Mutations at the interface of a nanobody with CobZ

The target is the alpha-ribazole phosphatase CobZ from Methanomicrobia. The nanobody is modelled against a surface of helices and loops where acidic side chains lie among hydrophobic ones.

Target sequence: MKLSDATLAEKTDNPDKIDRRSDHDIKEILADMGLSEEVLLSTAMELYVPHPGIETREKAEAVFRHELDVALSDPNVCILIYSGIQLEEAGKAGKLPNLSKDSYDRDLTFLICDEVLGMSIATYIAGYKGTFEFVRFDKKKPGVLKELGPFMDDVIAALIGGVSSNMYTRAGV

Starting nanobody: QLQLVESGGGLVQAGGSMRLSCAASRNIREYMGGWHRQAPGKQRELVAKIGIFMIDYADSVKGRFTISRDNTKNTVYLQMNSLKVEDTAVYYCAATPFATKETYWGQGTQVTVSS

Computed backbone of the complex, before any changes:
Amino acid sequence: MKLSDATLAEKTDNPDKIDRRSDHDIKEILADMGLSEEVLLSTAMELYVPHPGIETREKAEAVFRHELDVALSDPNVCILIYSGIQLEEAGKAGKLPNLSKDSYDRDLTFLICDEVLGMSIATYIAGYKGTFEFVRFDKKKPGVLKELGPFMDDVIAALIGGVSSNMYTRAGV
Amino acid sequence: QLQLVESGGGLVQAGGSMRLSCAASRNIREYMGGWHRQAPGKQRELVAKIGIFMIDYADSVKGRFTISRDNTKNTVYLQMNSLKVEDTAVYYCAATPFATKETYWGQGTQVTVSS
């Protein structure tokens, strides 16, 4: 049972109020593919290090959820994540420009655009400190990161790395 | 308390094809799906696994077996082509949550390949 007092207030469920933003929420898109907040949290916590203000895992989880919500409320972050999803789907379909599906499947080491995307996301979320966390997650690939493709593992590592960096900075507030 | 129920096993001639299904009692989109098998007197071995974007096969089945999933039906499939006698085993469906890593298993379905 969660008792977030974030209170976008429970919405009154009214079936006549189908709004235009339904199904375009990045949180819903990620959850539909198996990247729920819980999955992202559990992945991030594999590399969590006790820090002033978040000395326990329980405190760290609370701060991480908050900072994740903040990051995912920013359309720049959401659109950059979405671009990674589109790139991954195009790679699986053999539709990436100048790269065959066989080359995509072989995870060629000369292809670094996924790291450029990940660095950009991490830098946007948390600046220089975010890139350190991004590199930690990208190298270790804890949790769900091992189950993602070459674009999405960088994108999600950047998201949770940037959010983790902000968690450490915000601790105690 | 995820429950997994396999179906589709049975007897098949060598060189034939068979499709296994694994129905989950709830949504499994947050799980790594998998198939394992155990021949008599042998240890259970991974056959195939399917994550969000990644699919892996045991070397012994590459090119002959295909794992897939349908999250709208909460089902994982294993298509087995060009079956060999050494594919005879009990096949187990597996589902492992990305978050907790505790694997849930089905009861198994027998696949017997006759020469």
């Amino acid at each position: 049972m969660k008792l977030s007092d974030a209170t976008l207030a429970e919405k009154t469920d009214n079936p006549d109020k189908i709004d235009r933003r339904s199904d375009h929420d990045i949180k819903e898109i990620l959850a539909d593919m198996g990247l729920s907040e819980e999955v992202l949290l559990s992945t991030a916590m594999e590399l969590y290090v006790p820090h002033p203000g978040i000395e326990t895992r329980e405190k760290a989880e609370a701060v991480f959820r908050h900072e994740l919500d903040v990051a995912l409320s920013d359309p720049n972050v959401c659109i950059l994540i979405y671009s990674g999803i589109q790139l991954e789907e195009a790679g699986k379909a053999g539709k990436l420009p100048n790269l065959s599906k066989d080359s995509y499947d072989r995870d060629l080491t000369f292809l670094i655009c996924d790291e450029v995307l990940g660095m950009s996301i991490a830098t946007y979320i948390a600046g220089y400190k975010g890139t350190f966390e991004f590199v930690r997650f990208d190298k270790k690939k804890p949790g769900v990161l091992k189950e993602l493709g070459p674009f999405m593992d960088d994108v999600i590592a950047a998201l949770i790395g940037g959010v983790s960096s902000n968690m450490y900075t915000r601790a105690g507030v | 308390q995820l429950q997994l129920v396999e179906s589709g096993g049975g007897l098949v001639q060598a060189g034939g094809s068979m499709r296994l299904s694994c129905a989950a009692s709830r949504n499994i989109r947050e799980y790594m799906g998998g198939w394992h098998r155990q021949a008599p007197g042998k240890q259970r071995e991974l056959v195939a696994k399917i994550g969000i974007f990644m699919i892996d096969y045991a070397d012994s089945v590459k090119g002959r077996f295909t794992i897939s999933r349908d999250n709208t039906k909460n089902t994982v499939y294993l298509q087995m082509n060009s079956l060999k006698v050494e594919d005879t085993a009990v096949y187990y469906c597996a589902a492992t949550p990305f978050a907790t890593k505790e694997t849930y298993w089905g009861q198994g379905t027998q696949v017997t390949v006759s020469s």

Numbering is sequential along each chain and follows no antibody scheme. The binder's CDR1 lies along target residues D32 to V39, its CDR2 spans target M33 to L35 and E147 to L148, and its CDR3 reaches target V144, E147 and E46. All structures and effects described here come from computation, and none has been measured. Each candidate is compared with the parent sequence, meaning the best design so far.

1. R29K changes a CDR1 arginine that rests against target D32 and forms a salt bridge with it. The mutation is predicted to be tolerated, with no advantage, so the parent sequence stands. Lysine keeps both the contact and the salt bridge, which suggests that either long, positive side chain can serve this aspartate.

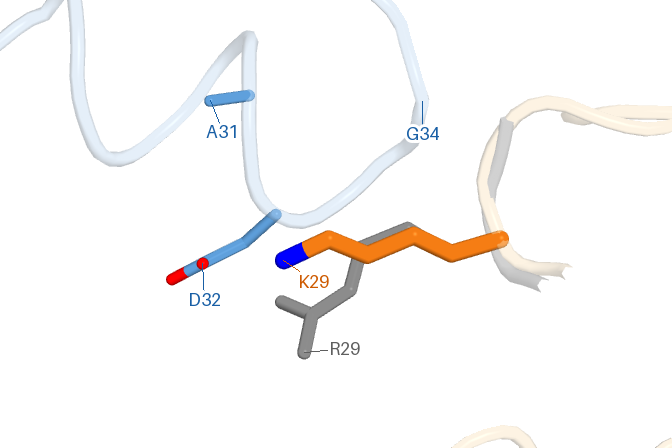
R29K near target A31, D32 and G34, with the old side chain in gray, the new one in orange and target residues in blue. The close-ups each come from a single predicted structure, whose polar contacts are dashed; the text follows the consensus of the predictions, so the two can differ.

2. M54R replaces a CDR2 methionine lying against target E147. The computed effect is neutral, and methionine stays. The arginine only grazes target K146 and E147, while binder F53 picks up a contact with target G149. Placing a positive charge near a glutamate does not guarantee a salt bridge.

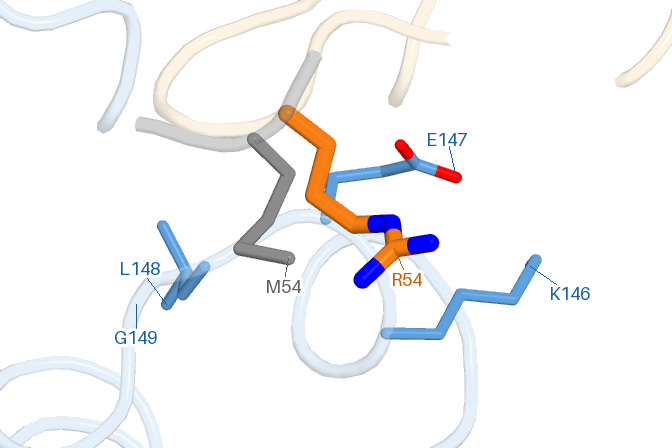
M54R beside target K146, E147, L148 and G149.

3. F53K alters a CDR2 phenylalanine that touches target M33, E88, K92, L148 and M152, and whose backbone hydrogen-bonds to that of target E147. The result is a large predicted loss, and the candidate is dropped. It has no reliable bound pose. One possible reason is that lysine brings a charge among hydrophobic residues and close to the like charge of target K92.

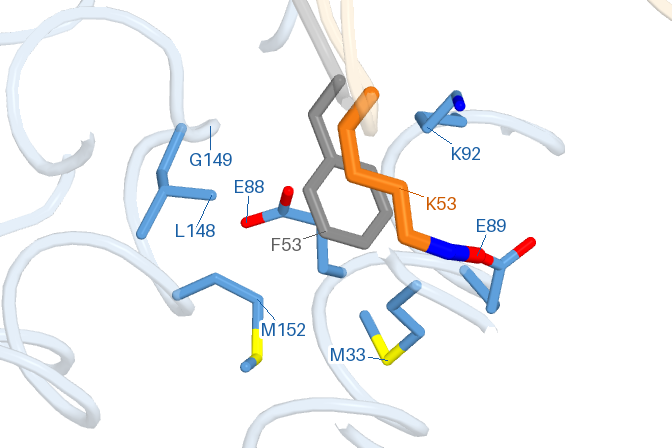
F53K among target M33, E88, K92, L148 and M152.

4. F53A cuts the same ring, with its spread of contacts, back to a methyl group. This is predicted to make little difference, and F53 remains. Alanine retains the backbone hydrogen bond to target E147 and touches target L148, while binder I52 loses contact with target M33. For all the surface it covers, the ring apparently brings little net benefit.

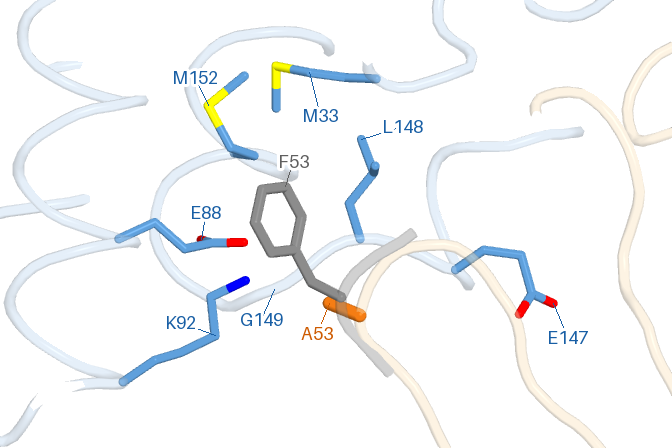
F53A with target M33, E88, K92, E147, L148 and M152.

5. K101N removes the CDR3 lysine that forms a salt bridge with target E46. The change is expected to hurt and is not kept. The nanobody can no longer be placed with confidence. A shorter, neutral asparagine cannot supply the charge pair, which may contribute, but without a pose the cause is uncertain.

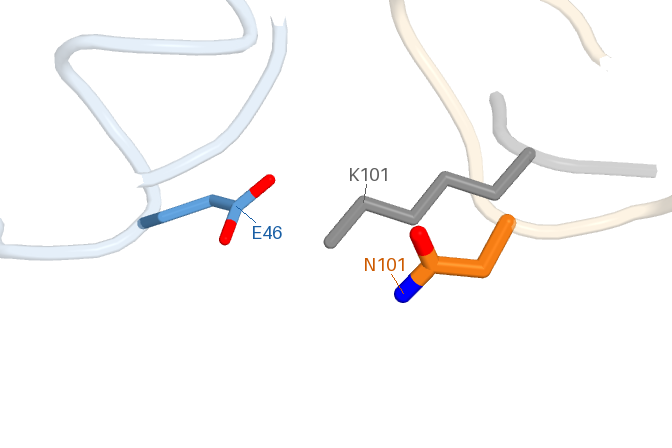
K101N and target E46.

6. F53L puts a branched aliphatic side chain where the ring meets target M33, L148 and their neighbors. It is computed to be strongly unfavorable, so the parent sequence is unchanged. No dependable model of the complex emerges. Since alanine is tolerated, lost ring contacts are an unlikely explanation; leucine, and perhaps lysine too, may fit badly in a space that accepts a flat ring or a small residue.

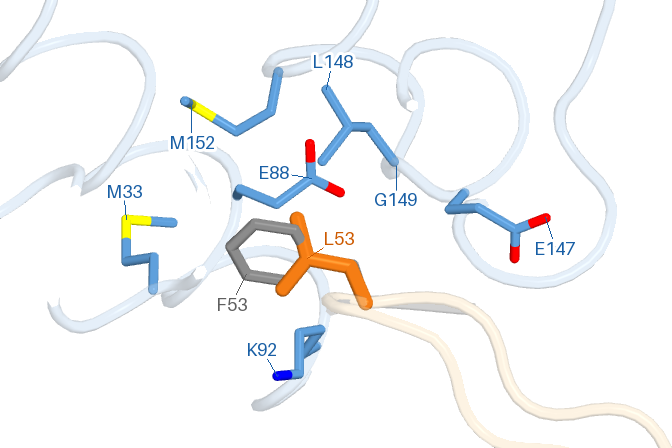
F53L amid target M33, E88, K92, E147, L148 and M152.

7. M54K exchanges the methionine on target E147 for lysine. Neither gain nor loss is predicted, and the mutation is set aside. The lysine hydrogen-bonds to the backbone of target K146. Elsewhere, binder R29 gains target A31, binder F53 trades target M33 and M152 for Y104 and G149, and binder I52 leaves target M33. These shifts may roughly cancel.

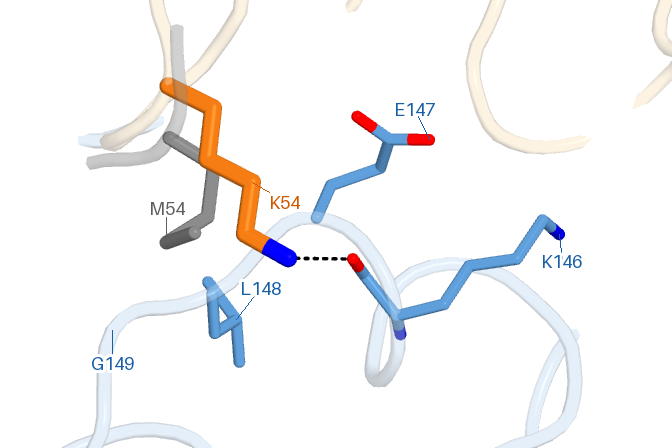
M54K alongside target K146 through G149.

8. R29H substitutes histidine for the arginine paired with target D32. This candidate is predicted to be severely damaged and goes no further. Its position on the target is unresolved. Histidine is shorter than arginine or lysine and mostly uncharged at neutral pH, so it probably cannot maintain the salt bridge that both of them make.

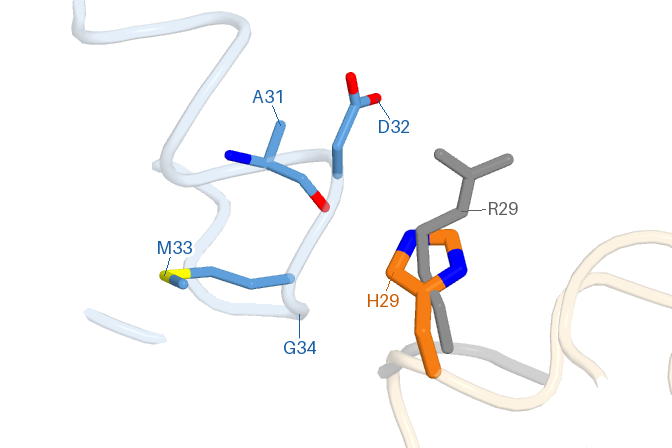
R29H laid onto the parent's pose, with target A31, D32, M33 and G34.

9. E30S shortens a CDR1 glutamate that lies against target G34 and V39 and hydrogen-bonds to target S36. A large predicted loss follows, and E30 is retained. There is no trustworthy pose to inspect, but serine, although able to form hydrogen bonds, plausibly lacks the reach to make these contacts.

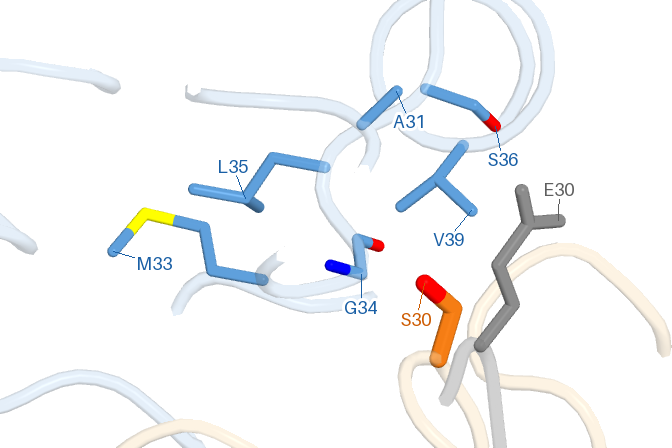
E30S superimposed on the parent's pose, near target G34, L35, S36 and V39.

10. F53G removes the whole side chain that contacts target M33, E88, K92, L148 and M152. The mutation is computed to be favorable and enters the parent sequence. Glycine keeps only the backbone hydrogen bond to target E147, but binder I52 and M54 now also bond to that backbone. Glycine can adopt conformations that are costly even for alanine, so the likely benefit is a loop that settles better against the target's main chain.

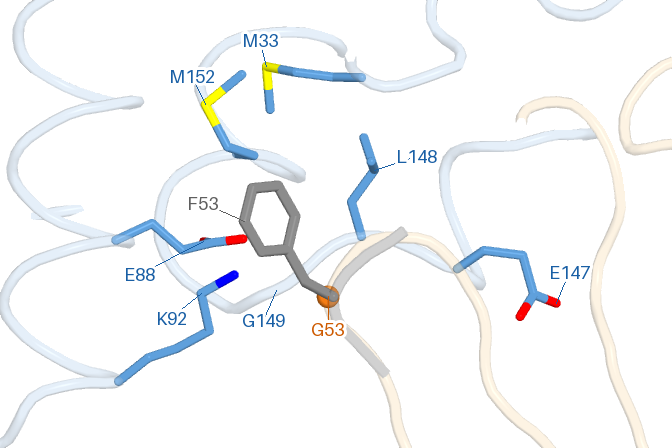
F53G with target M33, E88, K92, E147, L148 and M152.

11. I52L, made on the G53 parent, changes a CDR2 isoleucine that nestles against target M33, G34, L35 and L148 and shares a backbone hydrogen bond with target E147. It is expected to hurt badly, and isoleucine stays. The candidate yields no convincing bound arrangement. The two residues are equal in size and similarly hydrophobic, so this patch seems to care where the side chain branches.

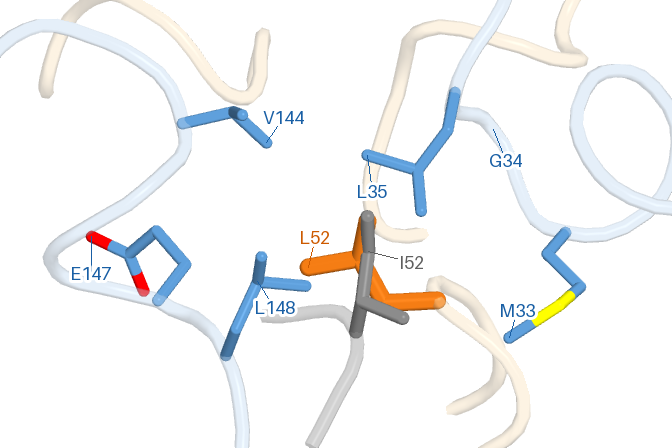
I52L among target M33, G34, L35, V144, E147 and L148.

12. M54R is now made next to G53, where the methionine both touches target E147 and bonds to its backbone. The outcome is a predicted gain, and the parent sequence becomes F53G+M54R. Arginine makes the same contacts, with no salt bridge, so they do not explain the difference, though longer-range attraction to acidic target residues may play a part. The same mutation is neutral beside F53, so its computed value depends on its neighbor.

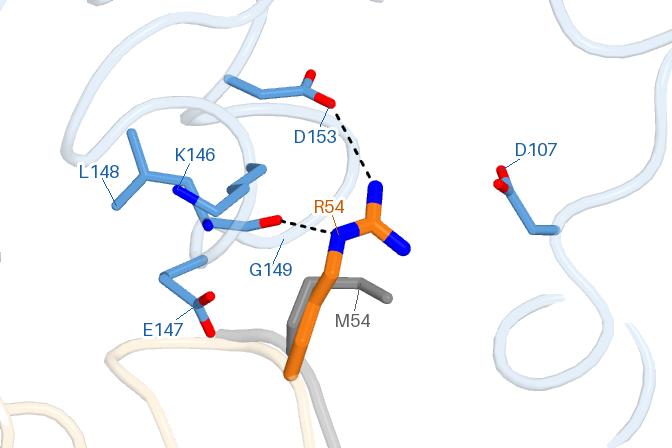
M54R near target D107, K146, E147, L148 and D153.

13. G51F adds a ring at a CDR2 glycine that only brushes target E147. This is predicted to be highly damaging and is not carried forward. The phenylalanine lies against target V144 and E147, and binder F98 gains target G143. In CDR1, binder R29 picks up target A31 and a salt bridge to target E28 but loses its packing against target D32 and G34, while binder E30 also leaves target G34. The added bulk probably pushes CDR1 out of its seat.

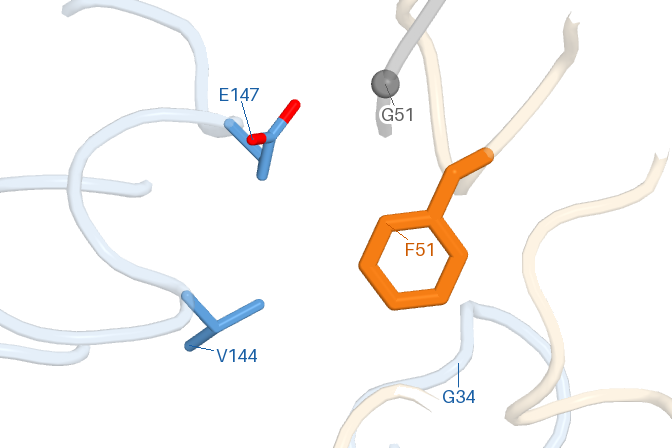
G51F beside target G34, V144 and E147.

14. R54Y replaces the arginine that rests on target E147 and bonds to its backbone. The computed effect is strongly unfavorable, leaving R54 in place. Tyrosine preserves both interactions, so the contacts offer no explanation. Lost charge may matter, but neutral methionine is only moderately behind arginine, which hints that the rigid ring carries its own cost.

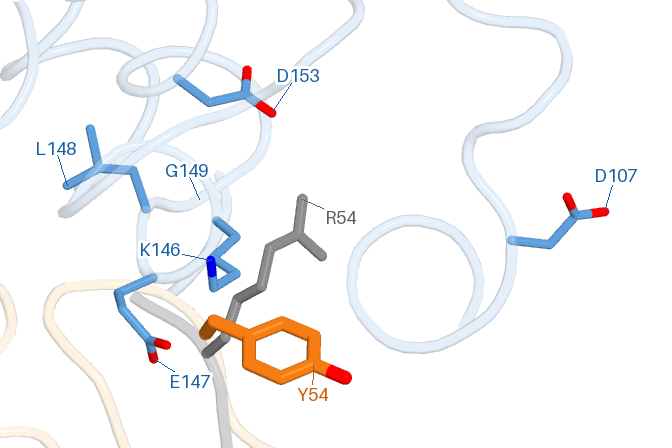
R54Y near target D107, K146, E147, L148 and D153.

15. M32A trims a CDR1 methionine that leans on target E147. The mutation is expected to help and joins the parent sequence. Alanine scarcely reaches that glutamate, but binder K49 now forms a salt bridge with it, and binder R29 adds a hydrogen bond to the backbone of target D32. Removing the methionine plausibly gives K49 access. Binder K101 loses its salt bridge to target E46, so that pair appears dispensable in this setting.

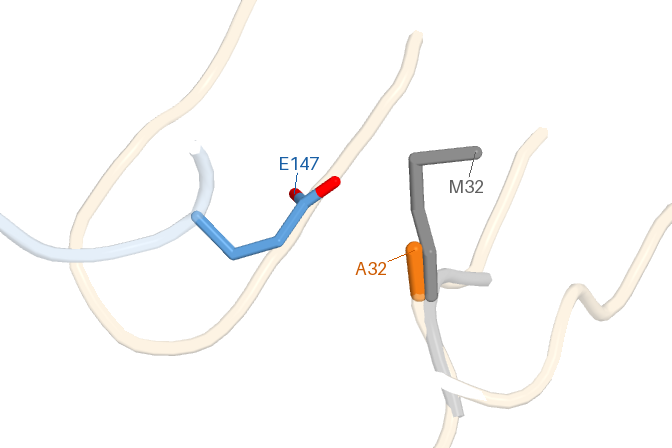
M32A and target E147.

16. R29Y changes the arginine that now contacts target D32 and G34, holding the aspartate by both a salt bridge and a hydrogen bond to its backbone. The result is a predicted loss, and arginine is kept. Tyrosine makes only glancing contact with target A31 through G34. Together with the lysine and histidine candidates, this points to a need for positive charge on a long, flexible side chain.

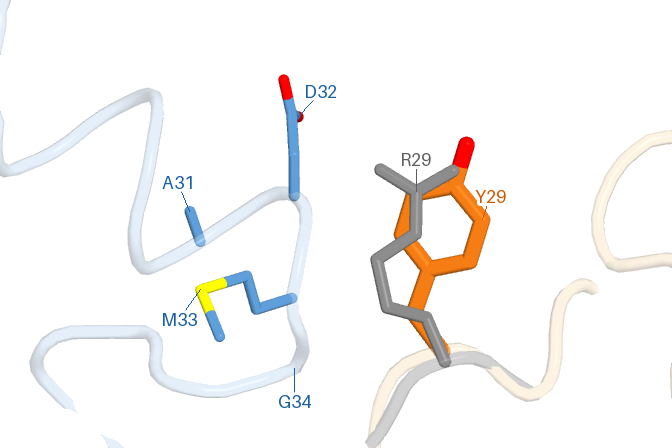
R29Y beside target A31, D32, M33 and G34.

The best design is M32A+F53G+M54R. It is computed to be far more favorable than the starting nanobody, although confidence in its modelled interface is only moderate.

Final nanobody: QLQLVESGGGLVQAGGSMRLSCAASRNIREYAGGWHRQAPGKQRELVAKIGIGRIDYADSVKGRFTISRDNTKNTVYLQMNSLKVEDTAVYYCAATPFATKETYWGQGTQVTVSS

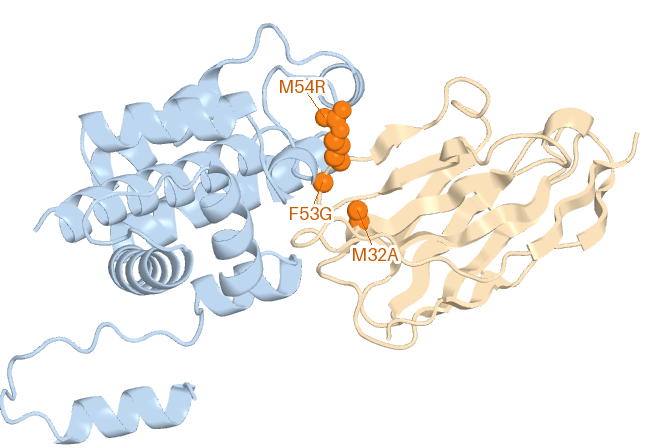
The whole final complex, with the target in pale blue, the binder in pale orange and the side chains that differ from the start as orange spheres.

The predictions favor a binder that engages two parts of CobZ, the stretch from D32 to V39 and the surface around E147. In CDR1, that means a long positive residue at 29 for target D32, and glutamate at 30 to reach target S36. Binder I52 bridges the two parts with a hydrophobic side chain whose exact shape seems to matter. Binder F98 also spans them, touching target V39, V144 and E147, though no candidate tests it.

Around target E147, the predictions favor room for close approach: glycine at binder 51 and 53, backbone hydrogen bonds from binder 52 to 54, arginine at 54 once 53 is glycine, and alanine at binder 32, which appears to let binder K49 pair with the glutamate. Lysine is preferred to asparagine at binder 101 in the starting design, but its final role is unclear, since it ends up near the like charge of target K146.

The binder changes predicted to be damaging include histidine or tyrosine at 29, serine at 30, phenylalanine at 51, leucine at 52, leucine or lysine at 53, and tyrosine at 54. On this surface, backbone fit and well-placed charges appear to count for more than added side-chain bulk.